Client: The target is the A-factor receptor protein from Streptomyces: MVRQERAARTRRSLIRAAAETFAEVGFVPASLTVISKRAGVSNGALHFHFANKGVLAEAVEAEAAETVRRLTESARARQGDSLQAVVDATHELMAALAQDVVVRGGFGLAGDIARRAVSPLHKEWQRWVEDSLCRAESSGALARGVPWTVAARVIVAATTGFEVLGGRDASWLSRQNITRSWELLLPLLADRRDLGTLLCAGSRPPAAAPEPSLVPEPELTPAPASAPEQAWGTFGH

The starting nanobody is: EVQLVESGGGVVQPGGSLRLSCVASRITLSSYQMAWYRQTPGNQRDWLATIFALNLAFYADSVKGRFTVSRDNAKNTVYLQMNSLRPEDTALYYCRDQSNDYWGQGTLVTVSS

Co-folded model of the target and the binder:
Amino acid sequence: MVRQERAARTRRSLIRAAAETFAEVGFVPASLTVISKRAGVSNGALHFHFANKGVLAEAVEAEAAETVRRLTESARARQGDSLQAVVDATHELMAALAQDVVVRGGFGLAGDIARRAVSPLHKEWQRWVEDSLCRAESSGALARGVPWTVAARVIVAATTGFEVLGGRDASWLSRQNITRSWELLLPLLADRRDLGTLLCAGSRPPAAAPEPSLVPEPELTPAPASAPEQAWGTFGH
Amino acid sequence: EVQLVESGGGVVQPGGSLRLSCVASRITLSSYQMAWYRQTPGNQRDWLATIFALNLAFYADSVKGRFTVSRDNAKNTVYLQMNSLRPEDTALYYCRDQSNDYWGQGTLVTVSS
């Protein structure tokens, strides 16, 4: 195994162990000795990669932010300026919170009183939702008279609430919960012409399940007959 | 595997009524957003009606007031009640699970004198 691959694997192990520890006990009580032990490396190896706990927290936040950027860019690439992009991104964010300890740890740091003033994740999500709803308004996808600023506040507040509650009860992050939330919200937000065809459950199958071999890609020809958490502990400060 | 099976299509006179059924296997329809579409030859499928898992229902302007979507959880079935049928309602009618993107095979409705 080459030196660069071993160093990269060690760095990833430290980031994951840190994310687990921050999510479990919060930023201030988290111990670098516990993190290095959890990662299976020495304190010296930890300090080679990260000068202090703050730098390690920044690395957790940066990896979580990269995941958020990737899922939001993917939703925009598939769905453009439609509200479907927002629906898809909310499903993928909740799935990432449920399935990826680095995302969960990063959002936990964003809510932590010691870190929230400098943590990027809640603000990055808010900015993306605001931009997406502003685009939806400009393209005529919002219901008449719905200000995009108010719609964005509701969505950001709801998703932040699901994230926080999901730390204690993973059912808050479930596809079913998010789908039913959109069934409640979309009649108020979406242009009437789009409402019946928006996919409240998202436009993609859940990533965690093996794709069934009998779930075909949509056919592009005009075919007449066929056709197309975990629960884990929650920590305050 | 999930299967959606439509039934209840047939030939009916203008002004008549039909009730279409969509029965699912291997999923509980009450948990999902379900919809009805129709297609005429050479055209894309037209959305007609949607029923949410919360049982809110929405309709295309072309059928509002004439068609009603409903579900019966005990029978795992979604219905489309079609009243005041017109010749332009002649089409192949499809049930769709919009939550998971499954389609039925369709049932033919012909409205003619």
């Amino acid at each position: 195994m080459v030196r660069q691959e071993r160093a990269a694997r060690t760095r990833r192990s430290l980031i994951r162990a840190a994310a687990e520890t921050f999510a479990e006990v919060g930023f201030v009580p988290a111990s670098l000795t516990v993190i290095s032990k959890r990662a299976g490396v020495s304190n010296g190896a930890l300090h080679f990669h990260f000068a202090n706990k703050g730098v390690l927290a920044e690395a957790v936040e940066a990896e979580a932010a990269e995941t958020v950027r990737r899922l939001t860019e993917s939703a925009r690439a598939r769905q453009g300026d439609s509200l479907q992009a927002v629906v898809d991104a909310t499903h993928e964010l909740m799935a990432a919170l449920a399935q990826d300890v680095v995302v969960r740890g990063g959002f936990g740091l964003a809510g932590d009183i010691a870190r929230r003033a400098v943590s990027p994740l809640h603000k990055e999500w808010q900015r993306w939702v605001e931009d997406s709803l502003c685009r939806a308004e400009s393209s005529g996808a919002l219901a008449r008279g719905v200000p995009w600023t108010v719609a964005a506040r509701v969505i950001v507040a709801a998703t932040t609430g699901f994230e926080v509650l999901g730390g204690r009860d993973a059912s808050w992050l479930s596809r079913q919960n998010i789908t039913r939330s959109w069934e409640l919200l979309l009649p108020l937000l979406a242009d009437r012409r789009d409402l019946g065809t928006l996919l409240c459950a998202g436009s993609r199958p859940p990533a965690a399940a093996p794709e069934p071999s009998l779930v075909p890609e949509p056919e592009l020809t005009p075919a007449p007959a066929s056709a197309p958490e975990q629960a884990w502990g929650t920590f305050g400060h | 595997e999930v299967q959606l099976v439509e039934s209840g299509g047939g030939v009916v006179q203008p002004g008549g009524s039909l009730r279409l059924s969509c029965v699912a296997s291997r999923i509980t329809l009450s948990s999902y957003q379900m919809a009805w579409y129709r297609q005429t030859p050479g055209n894309q499928r037209d959305w007609l009606a949607t029923i949410f898992a919360l049982n809110l229902a929405f309709y295309a302007d072309s059928v509002k007031g004439r068609f009603t979507v409903s579900r019966d959880n005990a029978k795992n079935t979604v219905y489309l009640q079609m009243n005041s049928l017109r010749p332009e309602d002649t089409a192949l009618y499809y049930c769709r699970d919009q939550s998971n993107d499954y389609w039925g095979q369709g049932t033919l409705v012909t409205v003619s004198s």

Consultant: Every structure described here, and every gain, loss or lack of change, is computed rather than measured.

Client: Numbering sequentially along each chain, the first trial changes the binder's Leu54 to Tyr in CDR2 and Asp101 to Arg in CDR3. What happens?

Consultant: The design ranks far lower than its parent, the starting nanobody. Leu54 lies against target Glu183 and Leu184, its backbone hydrogen-bonded to Glu183, while Asp101 has no lasting contact. The variant cannot be placed reliably on the target, so neither substitution can be singled out.

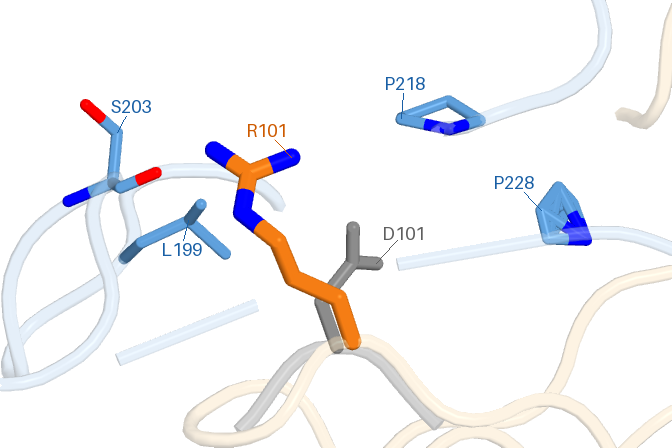
Asp101 to Arg is overlaid on the parent's pose, with the old side chain gray, the new one orange, and target Leu199, Ser203, Pro218 and Pro228 blue. Only one of the repeated predictions is pictured each time, with dashes for its possible hydrogen bonds; the text goes by what most predictions agree on, which may be fewer bonds.

Client: What about Phe52 to Ser and Phe58 to Asn, both in CDR2?

Consultant: That variant is much less likely to bind, by the model. In the parent, Phe52 rests on target Glu183, Pro187 and Cys200, and Phe58 on Pro187 and Leu195. No dependable pose emerges, plausibly because small polar side chains cannot cover the surface those rings occupy.

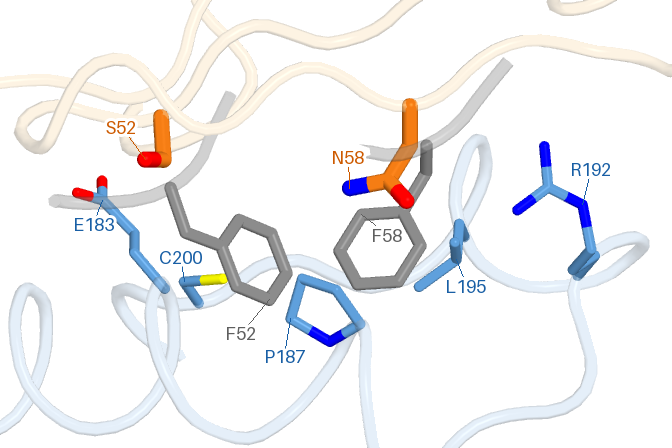
Phe52 to Ser and Phe58 to Asn appear with target Glu183, Pro187, Arg192, Leu195 and Cys200.

Client: And Ser99 to Ile with Asn100 to Gln, in CDR3?

Consultant: The modelled interaction gets weaker. Ser99's backbone and Asn100 both hydrogen-bond to target Arg175. Their replacements lose those bonds, with Ile99 meeting target Ala201 and Gln100 just grazing Pro205. The binder also shifts, and its Trp47 and Thr50 lose packing against target Thr197 and Gly196, respectively.

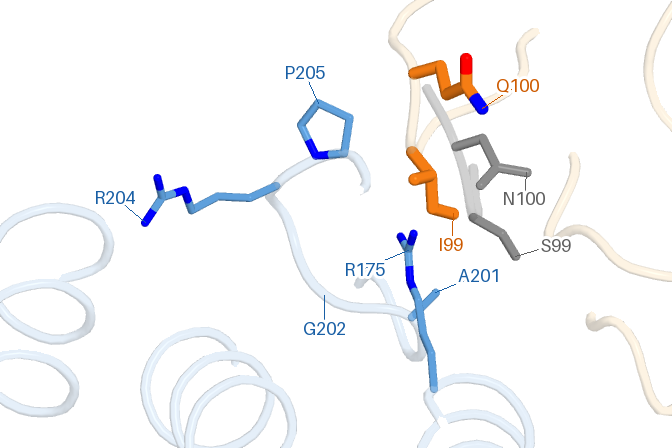
Ser99 to Ile and Asn100 to Gln appear with target Arg175, Ala201 and Pro205.

Client: How does Phe52 to Asn fare alongside Tyr102 to Val in CDR3?

Consultant: It comes out far behind in the prediction, without a trustworthy pose. Tyr102 has no regular target partner, so losing the ring against target Glu183, Pro187 and Cys200 seems the likelier cause.

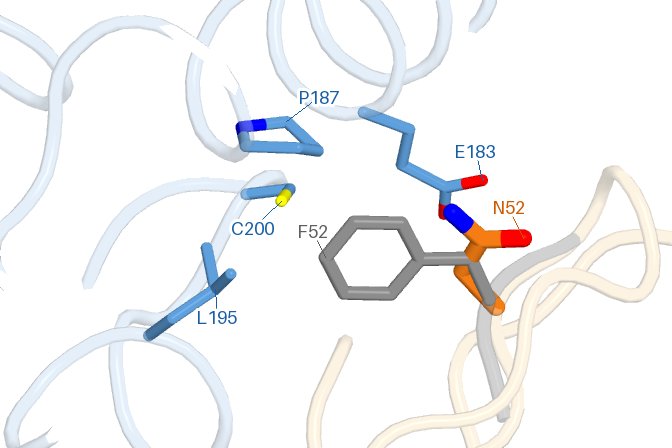
Phe52 to Asn is overlaid on the parent's pose beside target Glu183, Pro187, Leu195 and Cys200.

Client: What about Phe52 to His with Asp101 to Asn?

Consultant: This ranks higher and becomes the parent. In a different pose, His52 keeps target Glu183 and Cys200 but leaves Pro187. Histidine is still a flat ring, and its polarity may suit the neighboring glutamate. Position 101 makes no stable contact either way, though removing its charge could contribute.

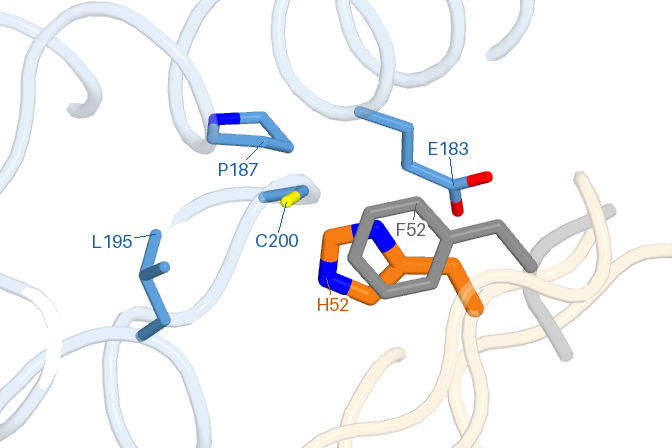
Phe52 to His appears with target Glu183, Pro187, Leu195 and Cys200.

Client: From there, what do Ser30 to Glu in CDR1 and Ala57 to Thr in CDR2 do?

Consultant: They are expected to hurt badly. Ser30 only brushes target Arg180, and Ala57 has no consistent contact. The variant finds no reliable pose, which those sparse contacts do not explain.

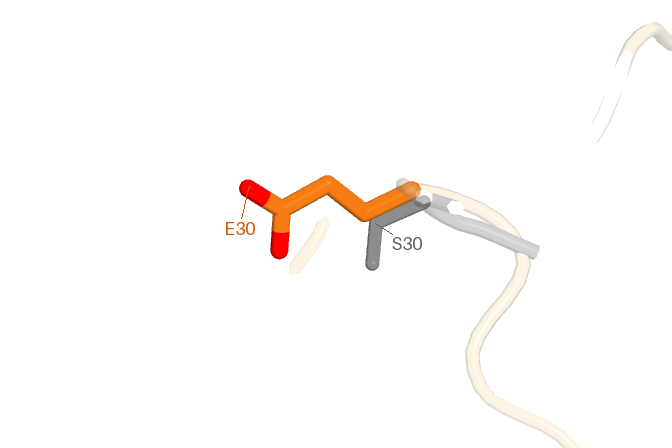
Ser30 to Glu is overlaid on the parent's pose, with no target residue near enough to draw.

Client: Suppose Ala57 to Thr comes with Ser31 to Ala in CDR1 instead?

Consultant: The design ranks lower. It adopts another pose, and the hydrogen bond from binder position 31's backbone to target Arg180 disappears. Alanine has the same backbone, so that loss is probably indirect. Thr57 gains no steady partner.

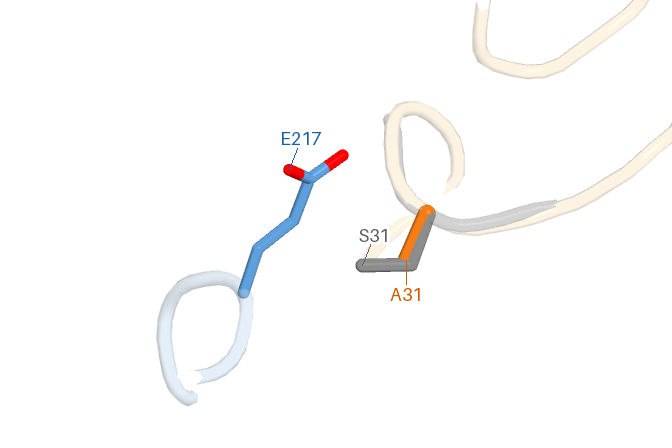
Ser31 to Ala appears near target Glu217, with the parent overlaid on the new pose.

Client: And Thr28 to Ile in CDR1 with Asn55 to Gly in CDR2?

Consultant: The modelled interaction gets stronger, and both substitutions carry forward. Neither position holds onto the target before or after. The pose adjusts, with binder Phe58 trading target Pro187 for Gly196. Glycine's flexibility might let CDR2 settle differently, but direct contacts offer no explanation.

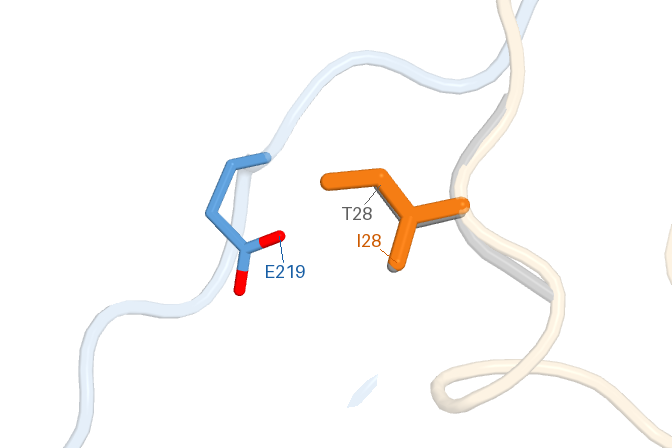
Thr28 to Ile appears near target Glu219, with the parent overlaid on the new pose.

Client: What follows from Arg96 to Met and Ser99 to Glu in CDR3?

Consultant: The pair falls far behind in the prediction. Met96 loses arginine's faint touch on target Leu199. Glu99 keeps the backbone bond to target Arg175, meets Ala201 and forms a salt bridge with Arg180, while binder Tyr102 reaches target Ala209 as the pose moves. However, Glu99 also sits near target Glu183. That repulsion, or losing Arg96, may outweigh the added contacts.

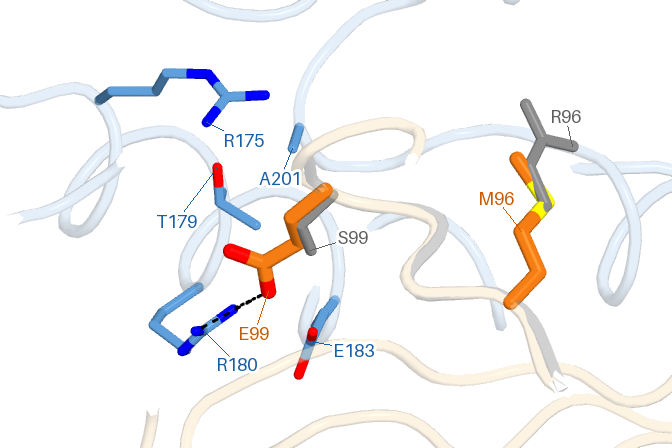
Ser99 to Glu and Arg96 to Met appear in the new pose with target Arg175, Arg180, Glu183 and Ala201.

Client: How about Tyr32 to Ile in CDR1 with Phe58 to Leu?

Consultant: Binding becomes much less likely, by the model. Leu58 still meets target Leu195 and Gly196, while Ile32 loses a glancing contact with target Glu217. The binder shifts, and its Gln98 loses a hydrogen bond to Gly196's backbone. Leucine may reach the same partners without filling the space as a ring does.

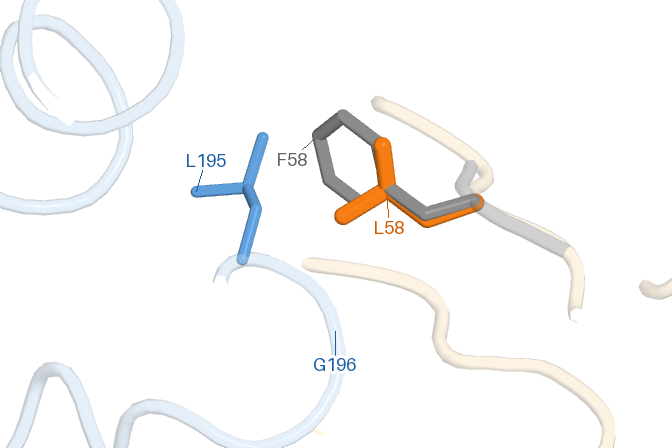
Phe58 to Leu appears in the new pose with target Leu195 and Gly196.

Client: What of the trial pairing Ser31 to Thr with Leu54 to Phe?

Consultant: It ranks lower. Thr31 forms a backbone hydrogen bond to target Arg180, where serine only skims Gln176 and Arg180. Phe54 stays against target Glu183 and Leu184 but loses leucine's Arg180 contact and backbone bond to Glu183. Binder Phe58 also slips off target Gly196, so the extra bulk may displace CDR2.

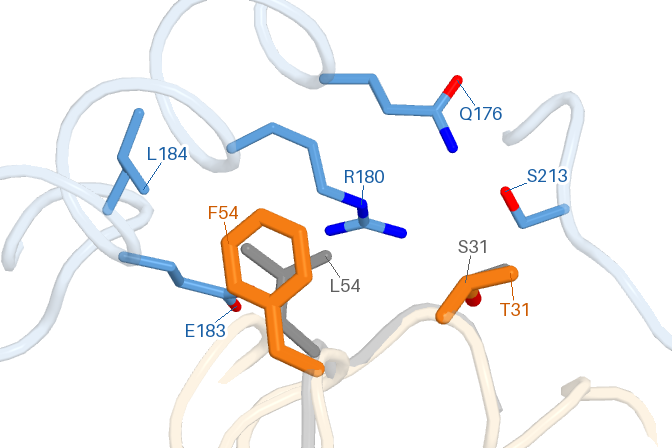
Leu54 to Phe and Ser31 to Thr appear in the new pose with target Gln176, Arg180, Glu183 and Leu184.

Client: And His52 to Gly with Ser99 to Pro?

Consultant: The modelled interaction gets far weaker, with no convincing pose. Glycine removes the ring lying against target Glu183 and Cys200. Proline restricts the backbone and lacks an amide hydrogen, which could disturb position 99's bond to target Arg175. Either might be responsible.

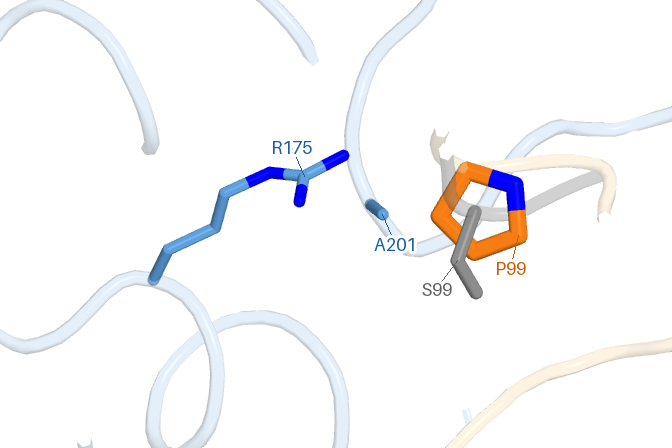
Ser99 to Pro is overlaid on the parent's pose beside target Arg175 and Ala201.

Client: What do Ile28 to Leu and Ser30 to Thr do?

Consultant: They are expected to hurt. Position 28 still lacks a steady partner, and position 30 still just grazes target Arg180. A shift in pose separates binder Phe58 from target Gly196, which may matter, though the local contacts do not say why it happens.

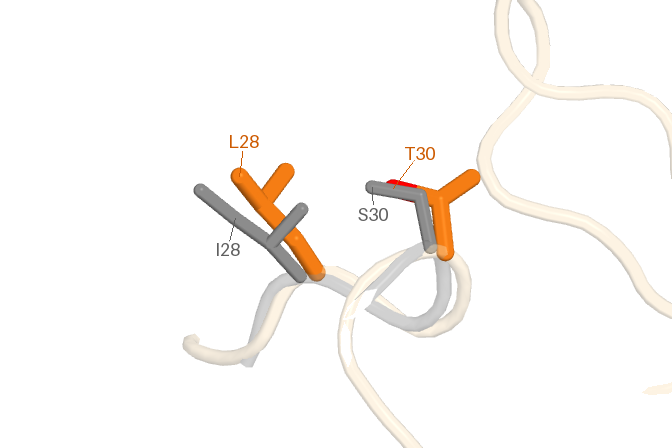
Ile28 to Leu and Ser30 to Thr appear in the new pose, with no target residue near enough to draw.

Client: How about Leu54 to Val with Phe58 to Tyr?

Consultant: That design ranks far lower. Val54 keeps its packing and backbone bond with target Glu183 but loses Arg180 and Leu184. Tyr58 retains target Leu195 but not Gly196, and binder Leu56 leaves target Pro187 as the pose shifts. Valine may be too short, and tyrosine's hydroxyl may fit poorly.

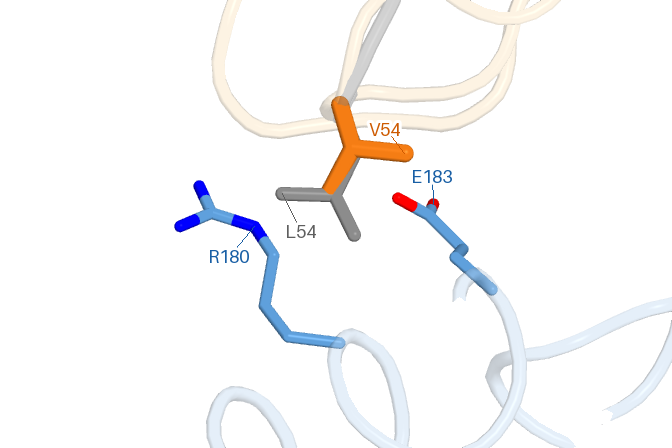
Leu54 to Val appears in the new pose with target Arg180 and Glu183.

Client: And Ser30 to Glu with Leu56 to Asn in CDR2?

Consultant: This comes out ahead in the prediction, and both are kept. With a shift in pose, Asn56 exchanges leucine's packing against target Pro187 for a hydrogen bond to Glu183's backbone, plausibly anchoring CDR2. Glu30, like serine, only brushes target Arg180. Its earlier poor showing may therefore reflect the accompanying Ala57 to Thr or the different parent.

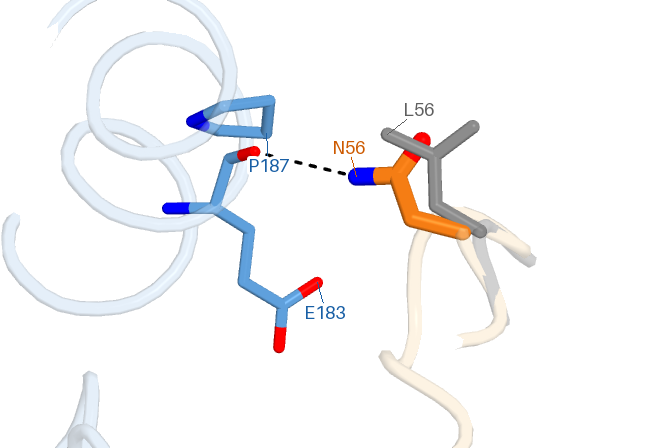
Leu56 to Asn appears in the new pose with target Glu183 and Pro187.

Client: What about Ser31 to Ala with Phe58 to Gly?

Consultant: By the model, it is far less likely to bind, and no reliable pose appears. Ser31 touches target Gln176 and Arg180 only lightly, so stripping the ring from target Leu195 and Gly196 is the more plausible cause.

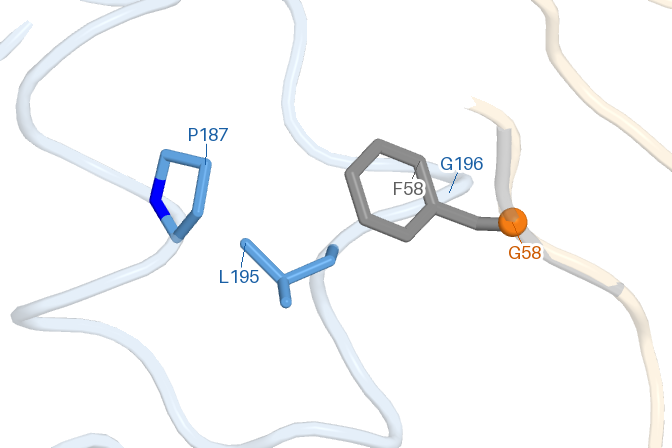
Phe58 to Gly is overlaid on the parent's pose beside target Pro187, Leu195 and Gly196.

Client: Which design is best overall?

Consultant: The one carrying Thr28 to Ile, Ser30 to Glu, Phe52 to His, Asn55 to Gly, Leu56 to Asn and Asp101 to Asn. It ranks far higher than the start, and its interface is predicted with confidence.

Its sequence is: EVQLVESGGGVVQPGGSLRLSCVASRIILESYQMAWYRQTPGNQRDWLATIHALGNAFYADSVKGRFTVSRDNAKNTVYLQMNSLRPEDTALYYCRDQSNNYWGQGTLVTVSS

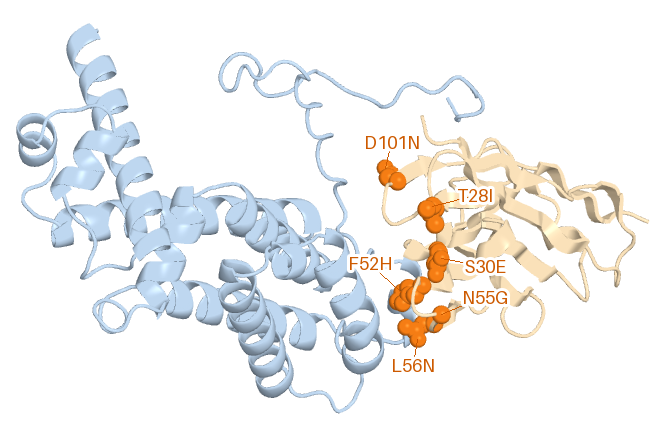
The final complex shows the target in pale blue and the binder in pale orange, with side chains that differ from the start as orange spheres.

Client: What does this target want from a binder?

Consultant: The predictions favor a CDR2 fitted against the target's helical Arg180, Glu183 and Leu184, and reaching Leu195, Gly196 and Cys200. On the binder, that suggests a ring at 52, preferably histidine, a medium-sized aliphatic leucine at 54, a hydrogen-bonding asparagine at 56 and phenylalanine at 58.

The favored pose also has binder Gln33, Trp47, Thr50 and Gln98, none of them varied, hydrogen-bonding to the target backbone at Gly196, Leu198 or Cys200. Binder Ser99 and Asn100, both small and polar, hold target Arg175.

The predictions disfavor designs that remove either ring, add a hydroxyl at 58, resize Leu54, put threonine at 57, or make position 99 bulky, acidic or rigid. Because the substitutions all come in pairs, each single-position preference remains an inference.